Engineer: The binder covers a largely helical, hydrophobic surface of intraflagellar transport protein 172 homolog, edged by polar loops.

The target sequence is MAALDMYAERGQWEKCLETASKQNFKILQKYVALYATHLIKEEDAPKALQLYVQHGAPPNPQNFNIYKRLFLDLINLPETDGPESYRMWADLRNFLLQLVNHRRVHFTADKNTMSLL

The starting minibinder, 93 residues long, is MKEIIKKIKLAPFFFNLGFNELADEIFNELFKNLDPNNPEDREIIKIAKEMFEKQEKKLDEVIDAAGDVGEGKKSPKKLKELLKDFLKDVEDA

This is the structural model for those sequences.
Amino acid sequence: MAALDMYAERGQWEKCLETASKQNFKILQKYVALYATHLIKEEDAPKALQLYVQHGAPPNPQNFNIYKRLFLDLINLPETDGPESYRMWADLRNFLLQLVNHRRVHFTADKNTMSLL
Amino acid sequence: MKEIIKKIKLAPFFFNLGFNELADEIFNELFKNLDPNNPEDREIIKIAKEMFEKQEKKLDEVIDAAGDVGEGKKSPKKLKELLKDFLKDVEDA
Repeated sequence: MAALDMYAERGQWEKCLETASKQNFKILQKYVALYATHLIKEEDAPKALQLYVQHGAPPNPQNFNIYKRLFLDLINLPETDGPESYRMWADLRNFLLQLVNHRRVHFTADKNTMSLL
Repeated sequence: MKEIIKKIKLAPFFFNLGFNELADEIFNELFKNLDPNNPEDREIIKIAKEMFEKQEKKLDEVIDAAGDVGEGKKSPKKLKELLKDFLKDVEDA
């Protein structure tokens, strides 16, 4: 939608996401992914993580590489002790729990092969 | 051969992180022609099962450590090591 792209271009991300959330979940997921990618490019992994926890971590296949880069960025952050660091690592736990919660019990592979797993 | 090993390393990550369709693609490709009654194929299935269990344990360790650090009970140093170890097989792929 033109208004959403305008908000994103202007850096008005909170307004962008608020408006997208009123339309539907699929549109919200698109702009959450765009904003998170922007944050990761700006080396703001803690905010990107907070964004995913707040709005939900999409399970879409195209997000795997973004999540992998997020994990690598977290590893490379300077080690600090303090409330902001504790918050970020708690967000990592909650983010991972959201992803695990999408996990299926069964694959669509051959049942004989699946039962051996 | 390299492609099969790469996929065996990737499938647990997709499965454990909830990327169900990617995990299904890899799982079907790896196992569509395996015969559980063939001893050689049974060994491949066993190795794959061990890889899935190993990666699930690594993810559980990261989750538990992240919780402890988030509560201020532990420093992030060990957590970063666990996260590096969790990502090791994906970086090689």

How do they fit together?

Analyst: Binder helices 1 and 2 gather around target Phe64, Arg103, Arg104 and Phe107. Helices 3 and 4 cover target Phe71, Ile75, Trp89 and Leu96. All structures and binding effects here are computed, and none is an experimental measurement.

Engineer: In the first trial, does L17Y+P76Y make the binder less sticky toward the target?

Analyst: Yes, it is predicted to be far less sticky. Binder Leu17 originally touches target Leu99, and binder Pro76 rests against target Trp89. With both tyrosines, the model cannot place the binder reliably. Crowding is plausible, but neither change can be singled out.

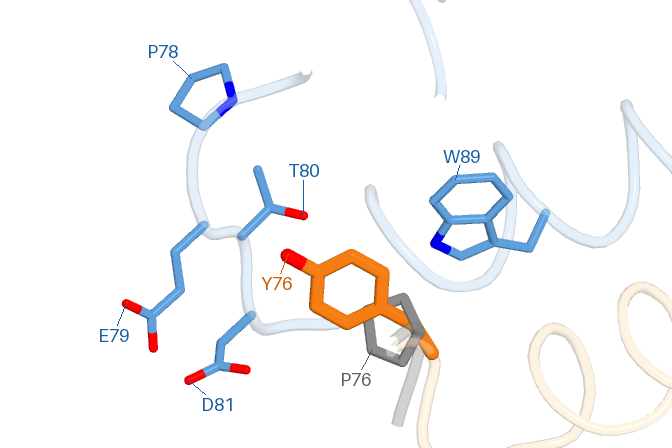
P76Y near target Thr80, Asp81 and Trp89, with the old side chain gray, the new one orange and target residues blue. Here and below, any dashes link polar atoms that lie close in one sampled model; the text counts only contacts that most of the models share.

Engineer: Does L17F+D24L+L87R tighten or loosen the modelled complex?

Analyst: It loosens it. Binder Phe17 adds contact with target Leu96, but Leu24 gives up the salt bridge to target Arg104. Binder Arg87 leaves target Phe71 and Leu72 for Ile75 and a hydrogen bond to Asn76, perhaps a poor trade for hydrophobic cover.

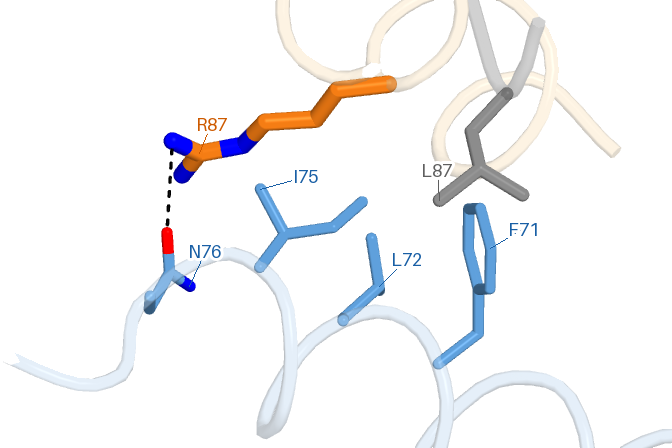
L87R with target Phe71, Leu72, Ile75 and Asn76.

Engineer: Is the interaction likely to be reinforced by F52N+P76S?

Analyst: Yes, likely reinforced. Binder position 52 loses its contact with target Phe107. However, binder Ser76 stays against target Trp89 and hydrogen-bonds to Thr80 and Asp81. Unlike proline, it has a backbone NH to donate, which may explain the gain. This pair becomes the baseline.

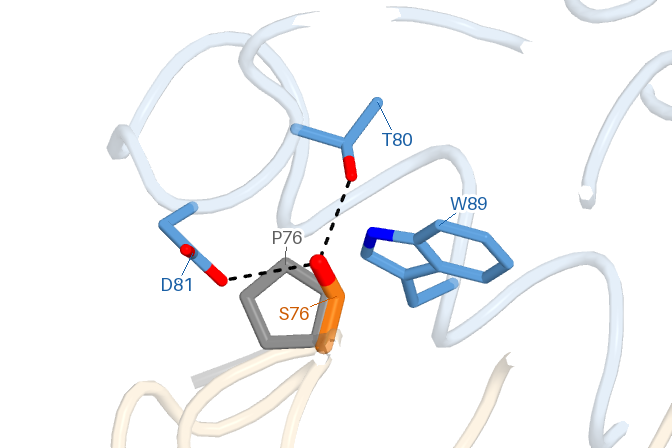
P76S with target Thr80, Asp81 and Trp89.

Engineer: Suppose I45L+E56P is introduced. What happens to binding?

Analyst: It probably weakens. Binder Leu45 reaches target Leu117, while binder Phe31 loses that contact. Position 56 only grazes target Arg103 before and after, so I suspect the cost is proline disturbing helix 3.

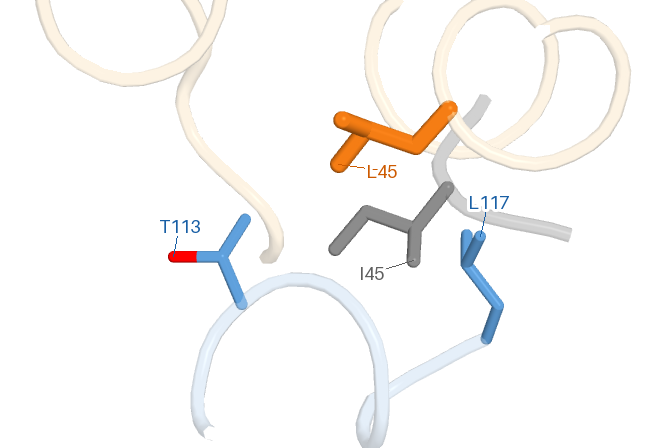
I45L with target Thr113 and Leu117.

Engineer: How would you characterise the impact of N16W+K49M+E91I on the bound state?

Analyst: The modelled bound state is destabilised. Binder Trp16 leans against target Arg103 without asparagine's hydrogen bond, and Met49 lets go of target Leu117. Binder Ile91 trades a backbone hydrogen bond to target Lys68 for contact with Leu72. The greasier side chains apparently fail to repay those losses.

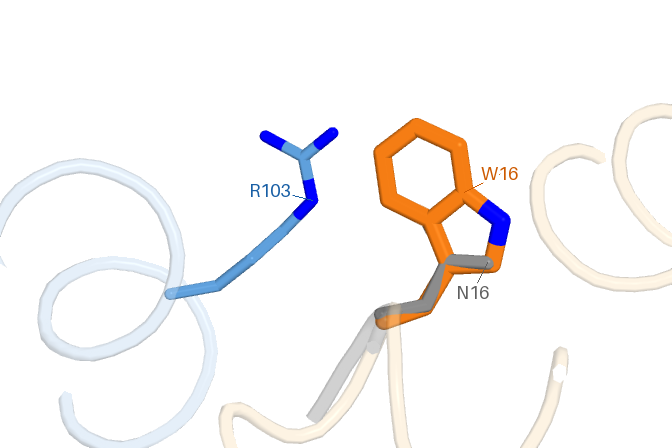
N16W beside target Arg103.

Engineer: Is binding enhanced by N28I+K80R+K84Q?

Analyst: No, predicted binding is essentially unaltered, so the baseline stays. Binder Ile28 finds target Ala109, and position 84 still only skims target Ile75. Binder Arg80 hydrogen-bonds along the backbone of target Ile75, Leu77 and Pro78, but binder bonds to target Thr80 disappear. Gains and losses may cancel.

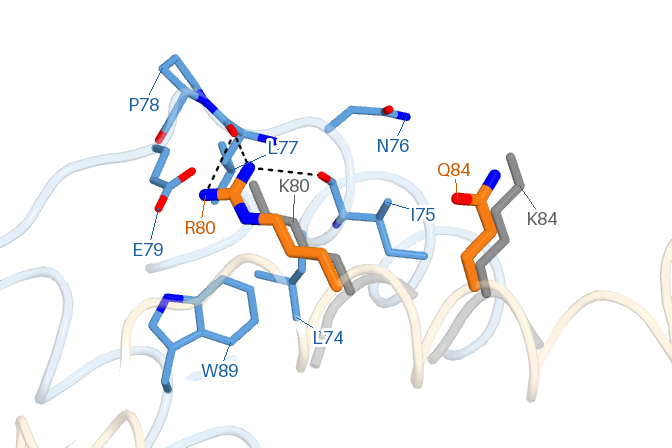
K80R+K84Q with target Ile75, Leu77, Pro78 and Trp89.

Engineer: With F14M+L17F, does the binder become less sticky?

Analyst: Yes, less sticky in the prediction. Binder Met14 keeps phenylalanine's contact with target Phe64, and binder Phe17 engages target Phe71 and Leu99 more than leucine does. The contacts don't readily explain the decline.

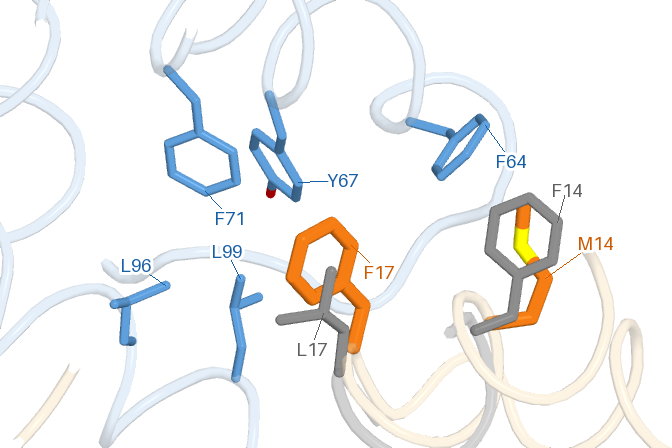
F14M+L17F with target Phe64, Phe71 and Leu99.

Engineer: In the model, does L17I+K49Y+K80E tighten or loosen the complex?

Analyst: Neither; it is about the same, and the baseline holds. Binder Ile17 meets target Phe64 and Leu99, while Tyr49 moves from target Leu117 to Phe107, Thr108 and Thr113. Binder Glu80 keeps only the hydrogen bond to target Thr80. Positive charge there seems dispensable, although the other changes could be compensating.

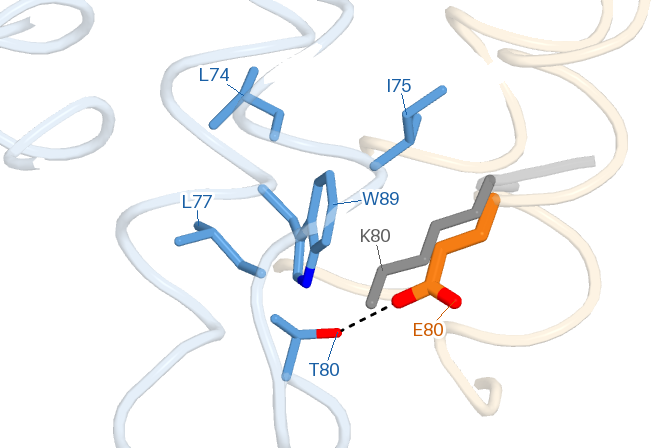
K80E with target Ile75, Leu77, Thr80 and Trp89.

Engineer: Is L17F+L79R likely to reinforce the interaction?

Analyst: No, it is likely to undermine it severely. Binder Phe17 again meets target Phe71 and Leu99. Binder Arg79 still touches target Trp89, but puts a charge where leucine offers a nonpolar surface. That may explain why the drop exceeds those of the earlier L17F trials.

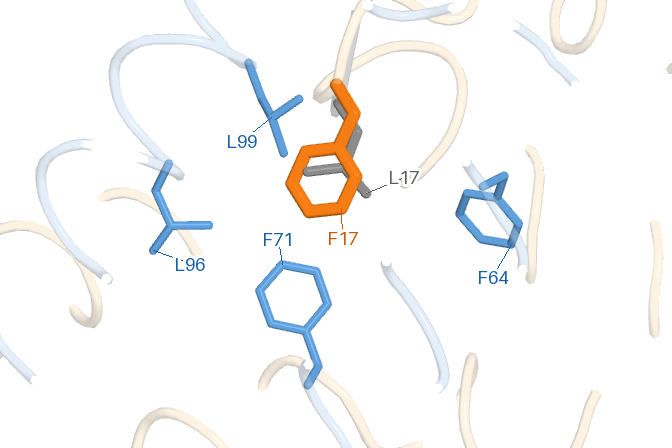
L17F with target Phe64, Phe71, Leu96 and Leu99.

Engineer: What would N20S+K49N+V62T do to binding?

Analyst: It would probably weaken it. Binder Asn20 hydrogen-bonds to the backbone of target His102 and Arg104, which serine seems too short to do. Binder Asn49 and Thr62 keep their contacts with target Leu117 and Leu96, respectively, but bring polar groups close to those leucines.

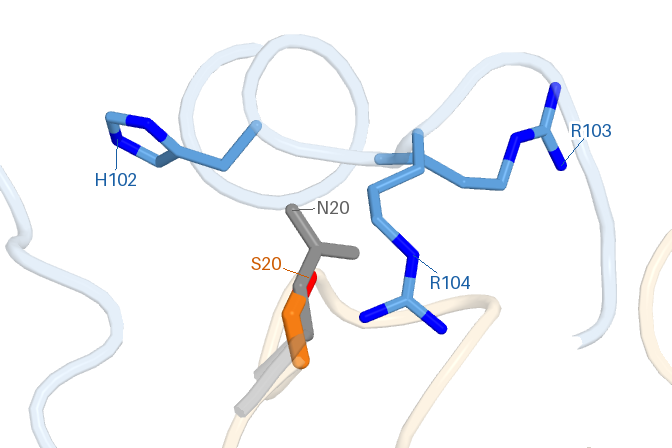
N20S with target His102, Arg103 and Arg104.

Engineer: How does N16D+A93Q affect the bound state?

Analyst: It is predicted to be destabilised. Binder Asp16 turns the hydrogen bond with target Arg103 into a salt bridge, and Gln93 preserves a backbone bond to target Lys68. These contacts leave the result unexplained, though stripping water from a charged group can cost more than a salt bridge returns.

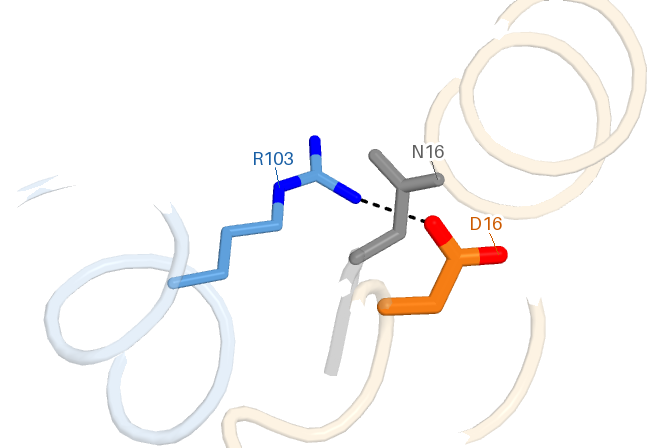
N16D beside target Arg103.

Engineer: Does A66L+K80N enhance binding?

Analyst: No, predicted binding is greatly diminished. Binder Leu66 adds target Trp89 to alanine's contacts with Leu92 and Arg93. Binder Asn80 loses lysine's hydrogen bonds, and binder Ser75 and Ser76 lose bonds to target Asp81 and Thr80. Bulk at 66 may wedge this end open, or asparagine may lack the reach.

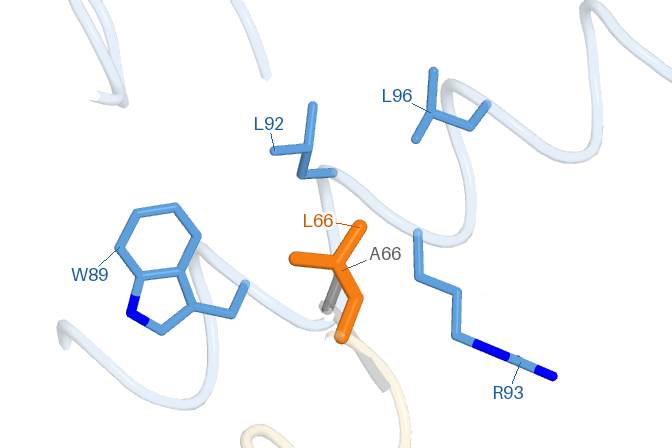
A66L with target Trp89, Leu92, Arg93 and Leu96.

Engineer: Does L17G+G18A leave the binder less sticky?

Analyst: Yes, the model has it less sticky. Binder Gly17 leaves the vicinity of target Leu96 and Leu99, and Ala18 gains a backbone hydrogen bond to target His102. The binder shifts, separating its Phe15 and Asn16 from target Arg103. Moving the glycine may reshape the turn after helix 1.

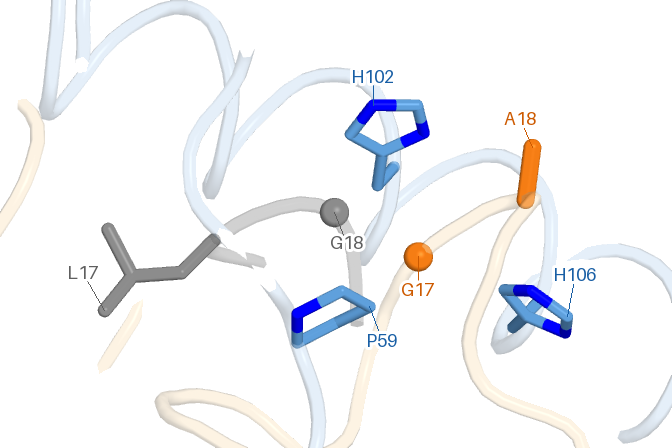
L17G+G18A with target Pro59, His102 and His106, the old binder laid onto the new pose.

Engineer: Does F15A+N16F tighten or loosen the computed complex?

Analyst: It loosens it greatly. Binder Phe15 lies against target Arg103 and Phe107, whereas alanine only brushes Arg103. Binder Phe16 touches that arginine but cannot form asparagine's hydrogen bond. Losing hydrophobic cover and a polar anchor together probably accounts for it.

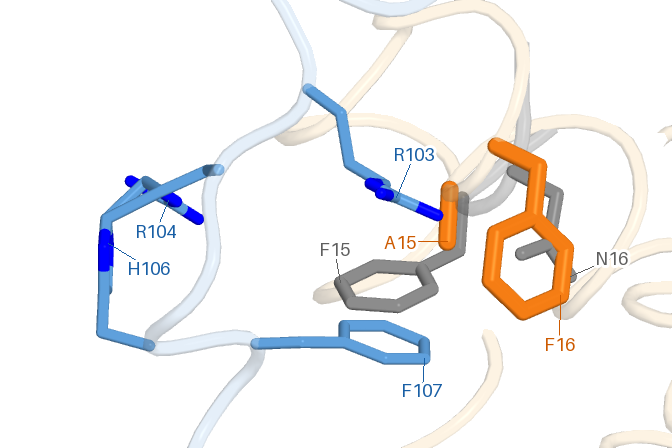
F15A+N16F with target Arg103, Arg104 and Phe107.

Engineer: Is reinforcement likely with F19Y+D24S+K84Y?

Analyst: No, the interaction is likely left as is, and so is the baseline. Binder Tyr19 gives up target Pro61 and Tyr67 but hydrogen-bonds to the backbone of Asn60 and Phe64. Binder Tyr84 settles against target Ile75, while Ser24 loses the salt bridge to target Arg104. That bridge appears replaceable in this combination.

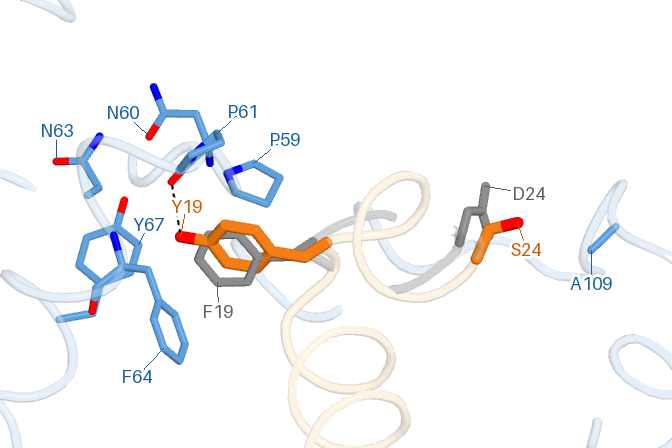
F19Y+D24S with target Pro59, Asn60, Phe64 and Ala109.

Engineer: Suppose the binder takes N20Y+G67Y. What happens?

Analyst: Binding probably weakens. Binder Tyr67 makes fuller contact with target Arg93 than glycine does. Binder Tyr20 still bonds to the target backbone at His102, but swaps Arg104 for Arg103, and binder Asp24 and Phe27 lose their hold on target Arg104 and Phe107. The larger ring may displace its neighbours.

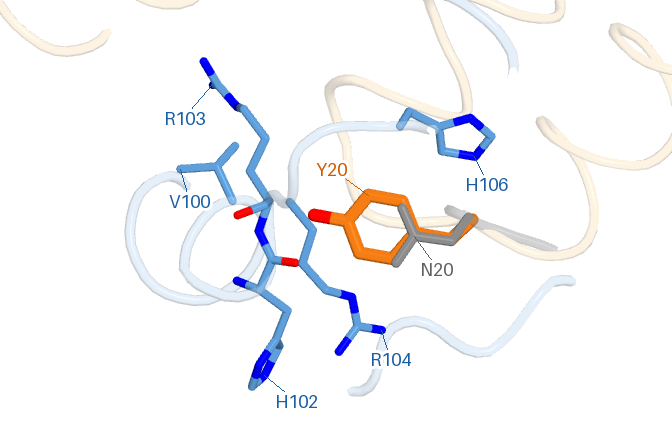
N20Y with target His102, Arg103 and Arg104.

Engineer: What is the impact of F15L+K49Y+S76A on the bound state?

Analyst: The modelled bound state is stabilised, making this the baseline. Binder Leu15 keeps target Phe107 while exchanging Arg103 for Arg104, and Tyr49 adds Phe107 to lysine's contact with Leu117. Binder Ala76 retains target Trp89 and the backbone bond to Asp81, suggesting that serine's hydroxyl is optional. K49Y also appears in a neutral trial, so it cannot take the credit alone.

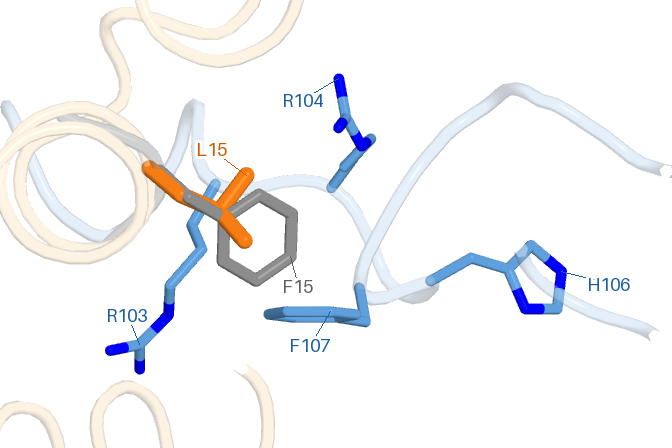
F15L with target Arg103, Arg104 and Phe107.

Engineer: Is binding enhanced by Y49L+A93N?

Analyst: No, it is predicted to fall sharply. Binder Leu49 still touches target Phe107 and Leu117 and adds Met114, while position 93 has no lasting target contact either way. Binder Leu15 loses target Arg104. Tyrosine's ring may fit better, but the contacts don't explain so large a drop.

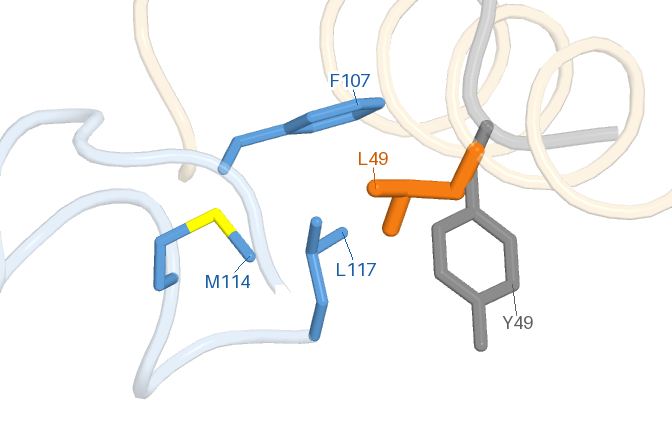
Y49L with target Phe107, Met114 and Leu117.

Engineer: Which design is best overall?

Analyst: The one carrying F15L+K49Y+F52N+P76A, with a confidently modelled interface and better predicted binding than the start.

Its sequence is MKEIIKKIKLAPFFLNLGFNELADEIFNELFKNLDPNNPEDREIIKIAYEMNEKQEKKLDEVIDAAGDVGEGKKSAKKLKELLKDFLKDVEDA

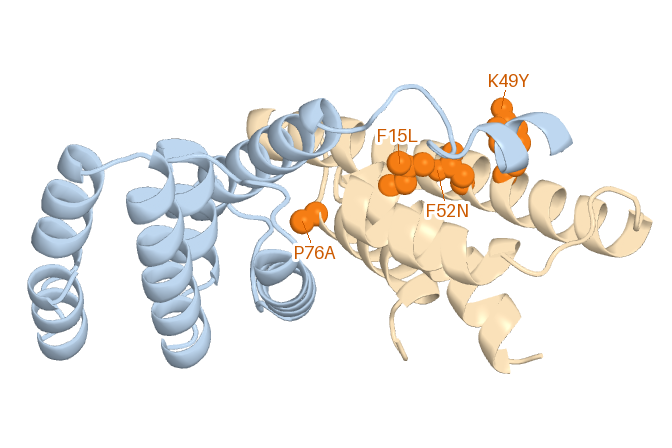
The whole final complex, target pale blue and binder pale orange, with side chains that differ from the start as orange spheres.

Engineer: What does this target want from a binder?

Analyst: The predictions favor broad hydrophobic cover. Binder Phe14 and an aromatic at 19 meet target Phe64, while Leu15, Phe27 and Tyr49 surround target Phe107. Binder Leu59 and Ile63 cover target Leu96, Leu79 meets Trp89, and Leu83 and Leu87 cover Phe71.

For polar anchors, they favor binder Asn16 beside target Arg103 and Asn20 against the His102 backbone. Binder position 76 suits a small residue whose backbone can bond to target Asp81, and position 80 a long polar one.

Most of this is inferred from combined changes, but the predictions argue against aromatics or glycine at binder position 17, alanine at 15, proline at 56, bulk at 66, and arginine at 79 or 87. They favor a good fit over simply adding contacts.